The target is a bacterial Zeta toxin family protein.

Target sequence: MSDTSKTPPTVYVMAGCNGAGKTTFAKRYLPEFVTCRTFLNADLIAARLDPDNPEAQSVRAGRLFLQQIREQATERNDFAFETTLSGRTHYGMLSDLKSRGYRVCLHFLWLPNPEFAASRVANRVDQGGHDVPVADIHRRYFAGIRNLFGLYHSLLDAWWLYDSSETPPLLLARNDAGHLRVFEPQRFFSIRNQAELPHGR

Starting minibinder sequence: MVKYDLEELRSLPEKEFEERYDEIMDELVAEYLKKVREEAGNPPSYGMDDGDYDSYNEFTKVFDEIENEKKEYKKKNR

The two are predicted to dock like this:
């Protein structure tokens, strides 16, 4: 029996562009920092439903993904999920969880350019992984980092930004309750400055 | 927009209720994913990463309403 009265429940958001290695990072490093037993991934749900044709299961996988998040929240369990952060879909859900006492923590895996991301996705496709059109990779690459700083940051109780082109991923900066610590200043401020420019569409 | 009648749903025998519930939920999610694809370009992710905030909020209000109907139905038929 766990004693949840001392520690608020936490949602962990694994964020980053396509090809950033979100699933691998979560499995390799998240247990080291956090005891989270539930890691939700709609692509894995689809593959479990129909390993030969997961794309045919996108509606059912989306439904189950949302139902599982709601179940975890009702039970006040820690849970995690993946996102490119390229849209605004999860803002409402995270805001609601926060208003209900959830702590919101985000790990963002950054790659140096969208061409790097496209090459990572191409290698994954060669190994039987899910394909993503290059134009979508480029759009999501820029949108995700812009949304981190321009939309989601106000919801986050803590966040970490990593350069995932290195092995292991290199921590660039972290923020905990508004206390920013920058470990790689040139890289971090270049990223943040780019994300804050008004021209990026 | 998915169309359904809550009083009709509530009145169904258990097997028909579960079948209709599954149809409504699948149509609702499919309609939302189609909207995401139109806004974000193709192919969309299996997740809902690219969607609009207002569209997501509208979708989840209905999604949660139908989930609540299933919970209430199961209470009455326990």

Every structure and binding outcome here comes from prediction, and none has been measured.

Our first round makes two substitutions in the binder, V29A/Y56F, and the variant comes out behind the starting design in the prediction. In the binder's second helix, V29 rests against the target's V59 and R63, while the shorter alanine only grazes V59. In the third helix, F56 keeps the tyrosine's contact with target T89 and adds L66. Lost packing at position 29 is a plausible cause, though this pair cannot establish that. The starting design remains the current lead.

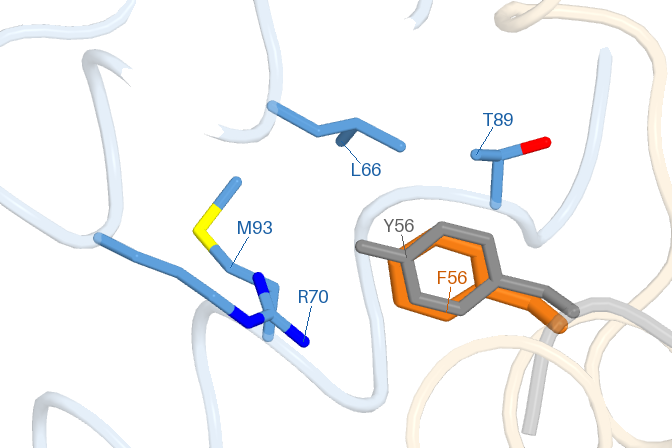
Y56F is shown with the old side chain in gray, the new one in orange, and target residues L66, R70, T89 and M93 in blue. Here and below, any dashes link polar atoms that lie close in one sampled model; the text counts only contacts that most of the models share.

Next comes S45N, in the loop between the binder's second and third helices, and predicted binding is essentially unchanged. The serine just brushes target R140, whereas the asparagine lies against D136 and hydrogen bonds through its backbone to R139. Meanwhile, the neighboring binder residue Y46 loses target D43, P54 and E55. Gains and losses may cancel, and the substitution is not kept.

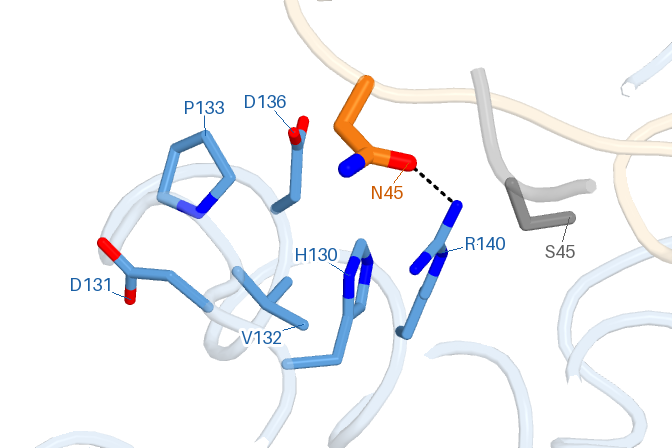
S45N is shown near target H130, P133, D136 and R140, with the old binder laid onto the new pose.

With A40G/D49M, computed binding goes down sharply. In the current lead, the backbone of binder A40 hydrogen bonds to target R139, and the loop residue D49 hydrogen bonds to target T83, T84 and G87. The variant cannot be placed reliably, so we have no new contacts to read. Methionine cannot reproduce aspartate's polar side-chain bonds, and glycine tends to loosen a helix, so either could be responsible.

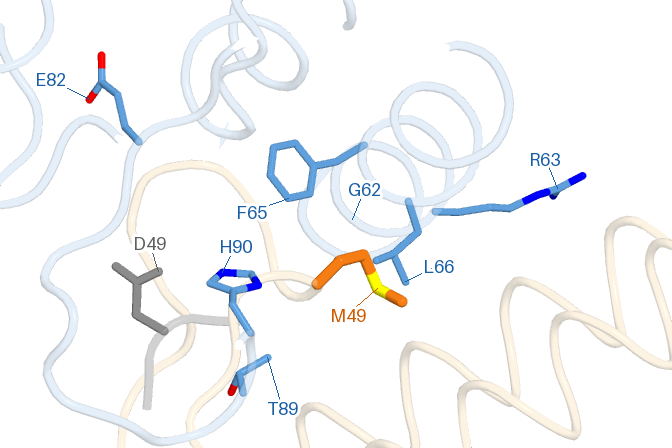
D49M is shown near target F65, L66, E82, T89 and H90, with the variant laid onto the earlier design's pose.

Round four tries Y32E in the second helix, giving what is expected to be a weaker binder. The tyrosine only skims target T89, and the glutamate finds no lasting partner. Elsewhere, binder Y21 loses its hydrogen bond to target Q67 and binder Y53 leaves Y91 and G92, although the loop gains some contacts. Perhaps the aromatic ring helps hold the binder in shape.

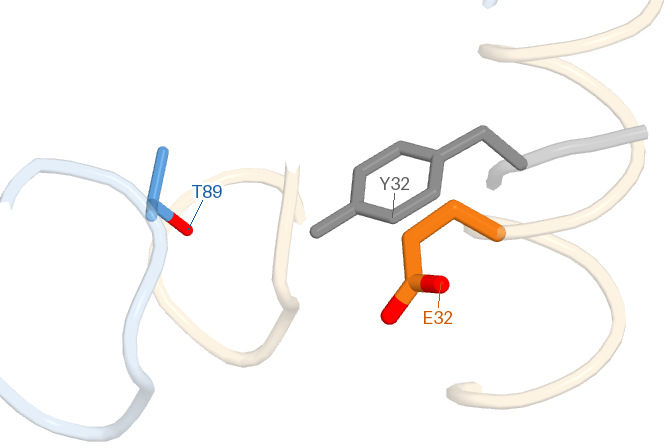
Y32E is shown beside target T89.

The pair D26Q/E67S falls far behind in the prediction. In the current lead, binder D26 forms a salt bridge from the second helix to target R63, and binder E67 hydrogen bonds from the third helix to target Q67. Glutamine removes the charge from the first link, and serine is probably too short for the second. With no trustworthy placement for the variant, we cannot say which matters more.

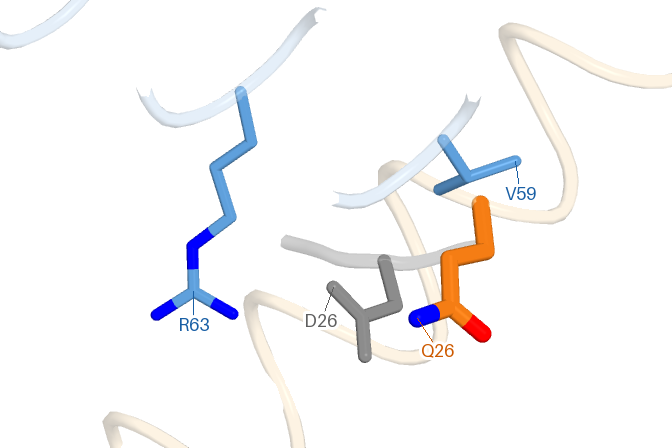
D26Q is shown near target V59 and R63, with the variant laid onto the earlier design's pose.

Now we try L33R/Y53F, and predicted binding is greatly reduced. Binder L33 normally sits against target S58 and V59, while Y53, in the third helix, lies along target R88, Y91 and G92. The variant's position on the target is uncertain. A long, charged arginine seems a poor match for the leucine's small patch, but the loss of the tyrosine hydroxyl could also contribute.

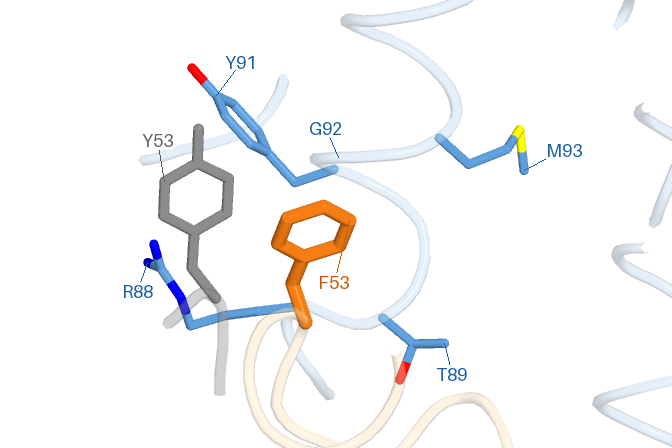
Y53F is shown with target R88, T89, Y91, G92 and M93.

T60A, in the third helix, is expected to reduce affinity. Threonine and alanine both make only glancing contact with target R70, yet the whole binder shifts. Binder Y56 gains a hydrogen bond to R70, while binder Y46 loses target D43, P54 and E55. The local contacts do not explain this result, and the current lead stands.

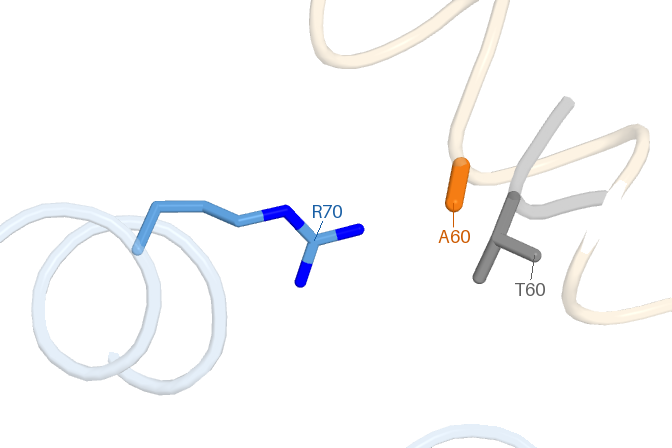
T60A is shown beside target R70.

Round eight takes Y56F by itself, and computed binding holds about level. As before, the phenylalanine touches target L66 as well as T89, so the hydroxyl appears dispensable. We do not carry it forward, but it does suggest that V29A was the costly half of round one.

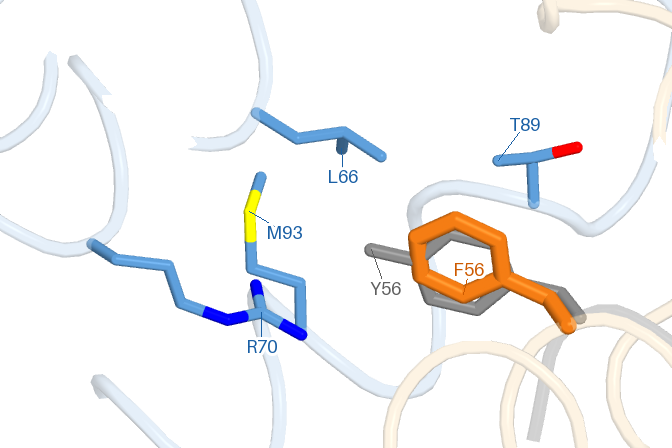
Y56F is shown with target L66, R70, T89 and M93.

Back in the loop, D49P is expected to be a far weaker binder. The aspartate hydrogen bonds to the target's T83 and T84, with a further backbone link to G87, and the proline variant settles into no dependable arrangement. Proline lacks both the carboxylate and a backbone NH, and it restricts how the loop can bend. This single substitution shows that position 49 is sensitive, though not which of those changes is to blame.

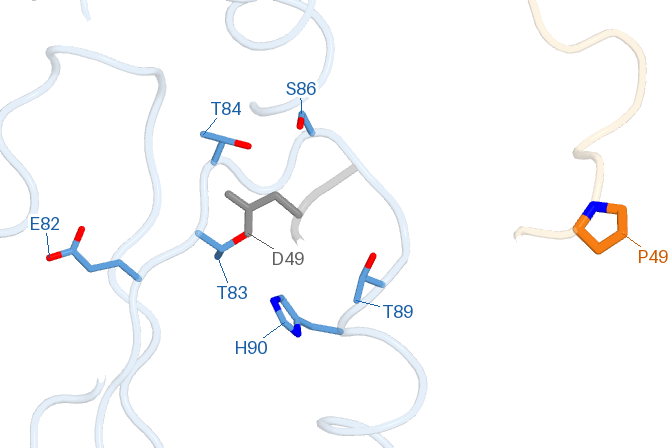
D49P is shown near target T83, T84, S86 and H90, with the variant laid onto the earlier design's pose.

With D22S/D49S, computed binding goes down steeply. Binder D22, in the second helix, had a salt bridge to target R63, and D49 had its hydrogen bonds around target T83 and T84. The prediction offers no credible placement for the variant. Serine can hydrogen bond, but it is shorter and uncharged. The result fits a need for aspartate at 49, although the change at 22 clouds that reading.

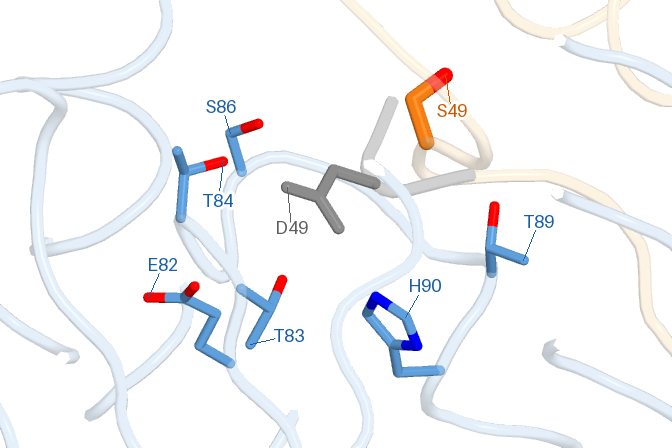
D49S is shown with target E82, T83, T84, S86, T89 and H90.

Round eleven combines S45N/Y53E, and the variant comes out ahead in the prediction. Binder E53 gives up the tyrosine's contacts with target Y91 and G92 but forms a salt bridge with R88, whose positive charge suits a carboxylate. Where serine only brushed target R140, N45 now hydrogen bonds to the backbone of target A42 and D43. Binder M48 also gains target F65, while binder Y46 loses D43, P54 and E55.

Since S45N alone made little difference, the gain probably comes from the glutamate or from the two working together. Both are carried forward in what becomes the current lead.

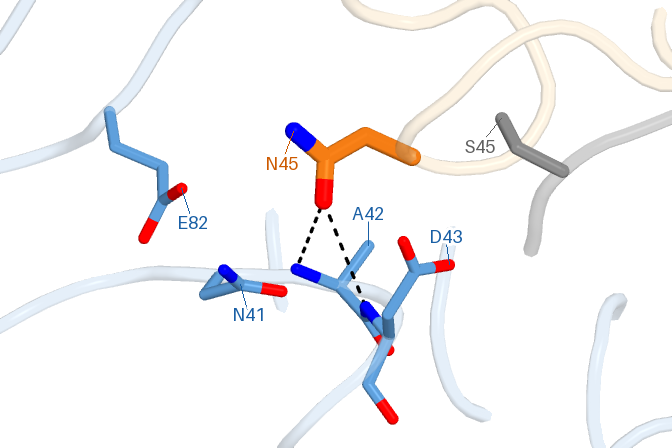
S45N is shown near target N41, A42, D43 and E82, with the old binder laid onto the new pose.

From there we try D22E/E53Y, and predicted binding is reduced. Binder E22 keeps the aspartate's salt bridge to target R63. The restored tyrosine regains target Y91 and G92 but loses the charge pairing with R88, and binder N45 moves back toward target D136 and R139. This supports a role for E53, though the longer side chain at 22 may carry its own cost. We keep D22 and E53.

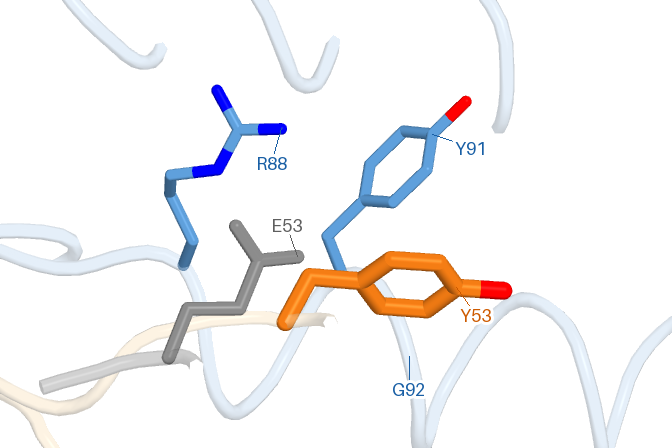
E53Y is shown with target R88, Y91 and G92.

S11K, in the binder's first helix, leaves predicted binding about where it was. Neither serine nor lysine makes sustained contact with the target, so the added charge presumably has nothing there to act on. The serine stays.

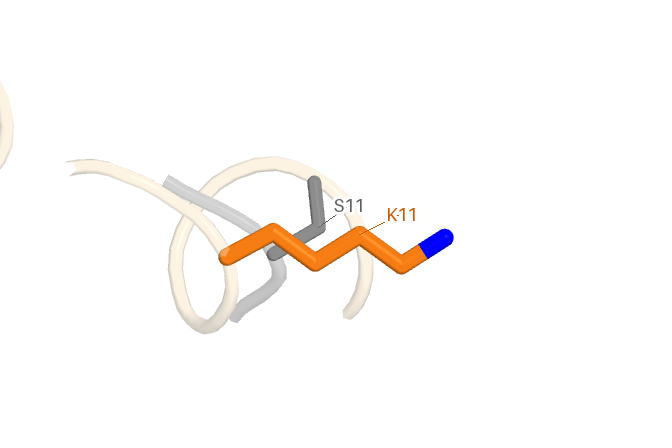
S11K is shown with no target residue close enough to be drawn.

The loop pair N45D/D52A comes out far behind the current lead in the prediction. Binder N45 had been hydrogen bonding to the backbone of target A42 and D43, while D52 only grazed target T89. The variant has no reliable position on the target. Aspartate lacks the amide's hydrogen bond donor and would bring a negative charge close to target D43, which may be unfavorable. D52 might also help shape the loop, so the cause remains open.

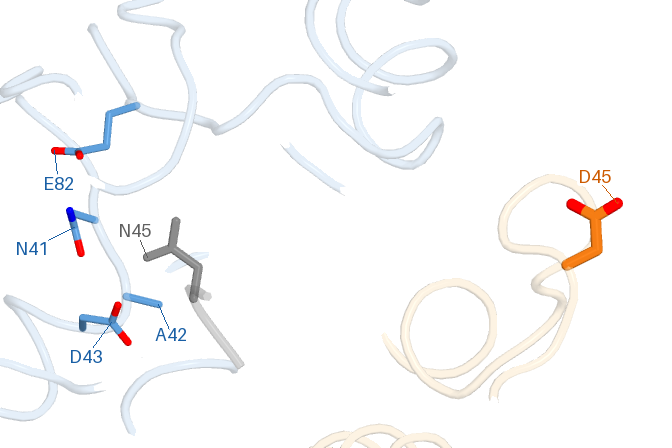
N45D is shown near target N41, A42, D43 and E82, with the variant laid onto the earlier design's pose.

A40L, in the second helix, is expected to enhance affinity. In the current lead the alanine no longer has a consistent target contact, and the leucine reaches just far enough to brush target D136 and R139. Binder D49 loses its hydrogen bond to target T84. These contacts hardly explain the gain, though the larger side chain may fill space at the edge of the interface or steady the nearby loop. L40 joins the current lead.

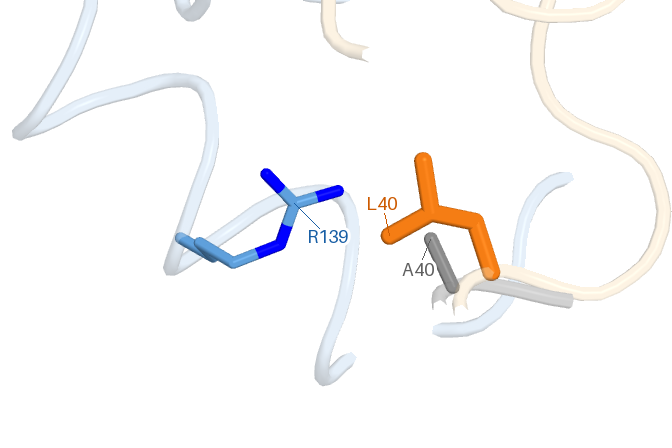
A40L is shown beside target R139.

With L33I/R37E, also in the second helix, computed binding scarcely moves. Isoleucine covers target S58 and V59 much as leucine does. Binder R37 had a salt bridge to target E55, and the glutamate has no stable contact there. That bridge appears dispensable, unless the isoleucine or the loop's added hydrogen bonds make up for it. Neither substitution is kept.

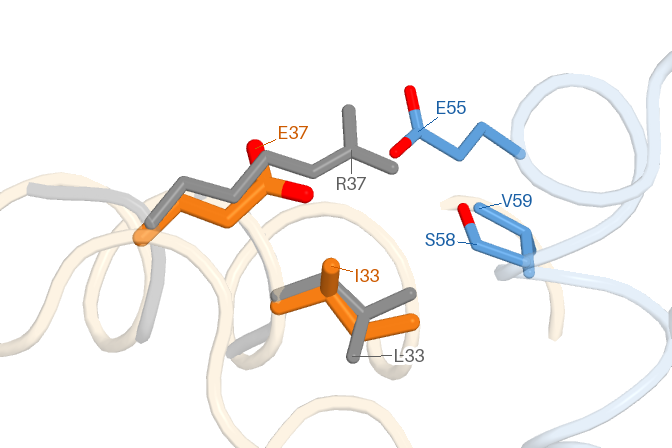
L33I/R37E is shown with target E55, S58 and V59.

We then make V29A alone, and computed binding goes down. The valine fits against target V59, G62 and R63, whereas alanine only skims V59 and R63. Extra contacts in the binder's loop do not rescue it. Together with rounds one and eight, this suggests that position 29 needs enough nonpolar bulk to reach the target helix, and the valine stays.

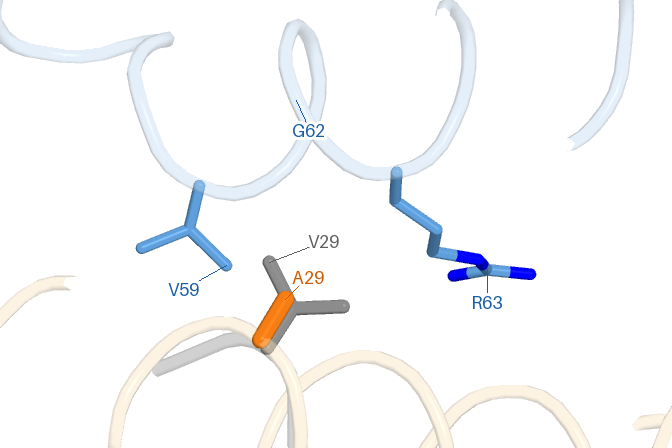
V29A is shown with target V59, G62 and R63.

The best design overall therefore carries A40L/S45N/Y53E. It comes out far ahead of the starting design in the prediction, and its interface is modelled with confidence.

Final sequence: MVKYDLEELRSLPEKEFEERYDEIMDELVAEYLKKVREELGNPPNYGMDDGDEDSYNEFTKVFDEIENEKKEYKKKNR

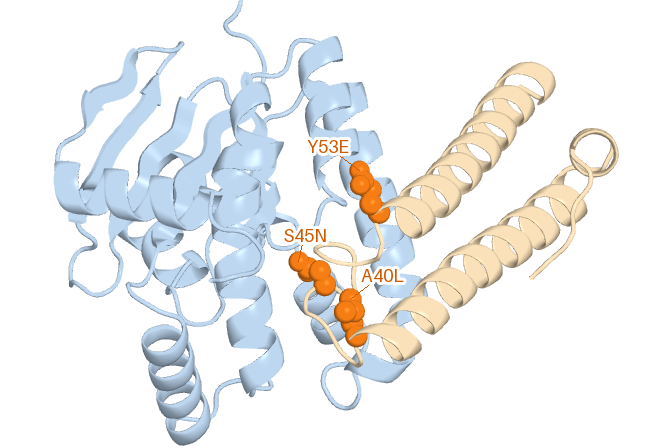
The final complex is shown with the target in pale blue, the binder in pale orange, and the side chains that differ from the start as orange spheres.

So what does this target want? The predictions favor acidic side chains facing its arginines: binder D22 and D26 at R63, D64 at R70, E53 at R88, and D50 at R139 and R140. Some of these, notably D50 and D64, were never varied, so their value is inferred from contacts alone.

Along the target helix from S58 to L66, the predictions favor nonpolar packing from binder V29, L33, M48, F59 and F63. Isoleucine appears acceptable at 33, and either tyrosine or phenylalanine serves at 56. In the loop, they favor aspartate at 49, beside target T83 and H90, and asparagine at 45, against target A42 and D43, when E53 accompanies it. Leucine is preferred to alanine at 40.

The predictions argue against shrinking V29, putting proline at 49, or making Y32E or T60A, even though those last two positions hardly meet the target. Arginine at 33, aspartate at 45, and removal of the acids at 22, 26, 52 or 67 also call for caution, though each was tried only alongside another substitution. Above all, the predictions favor keeping D49, since every variant that replaces it falls far behind.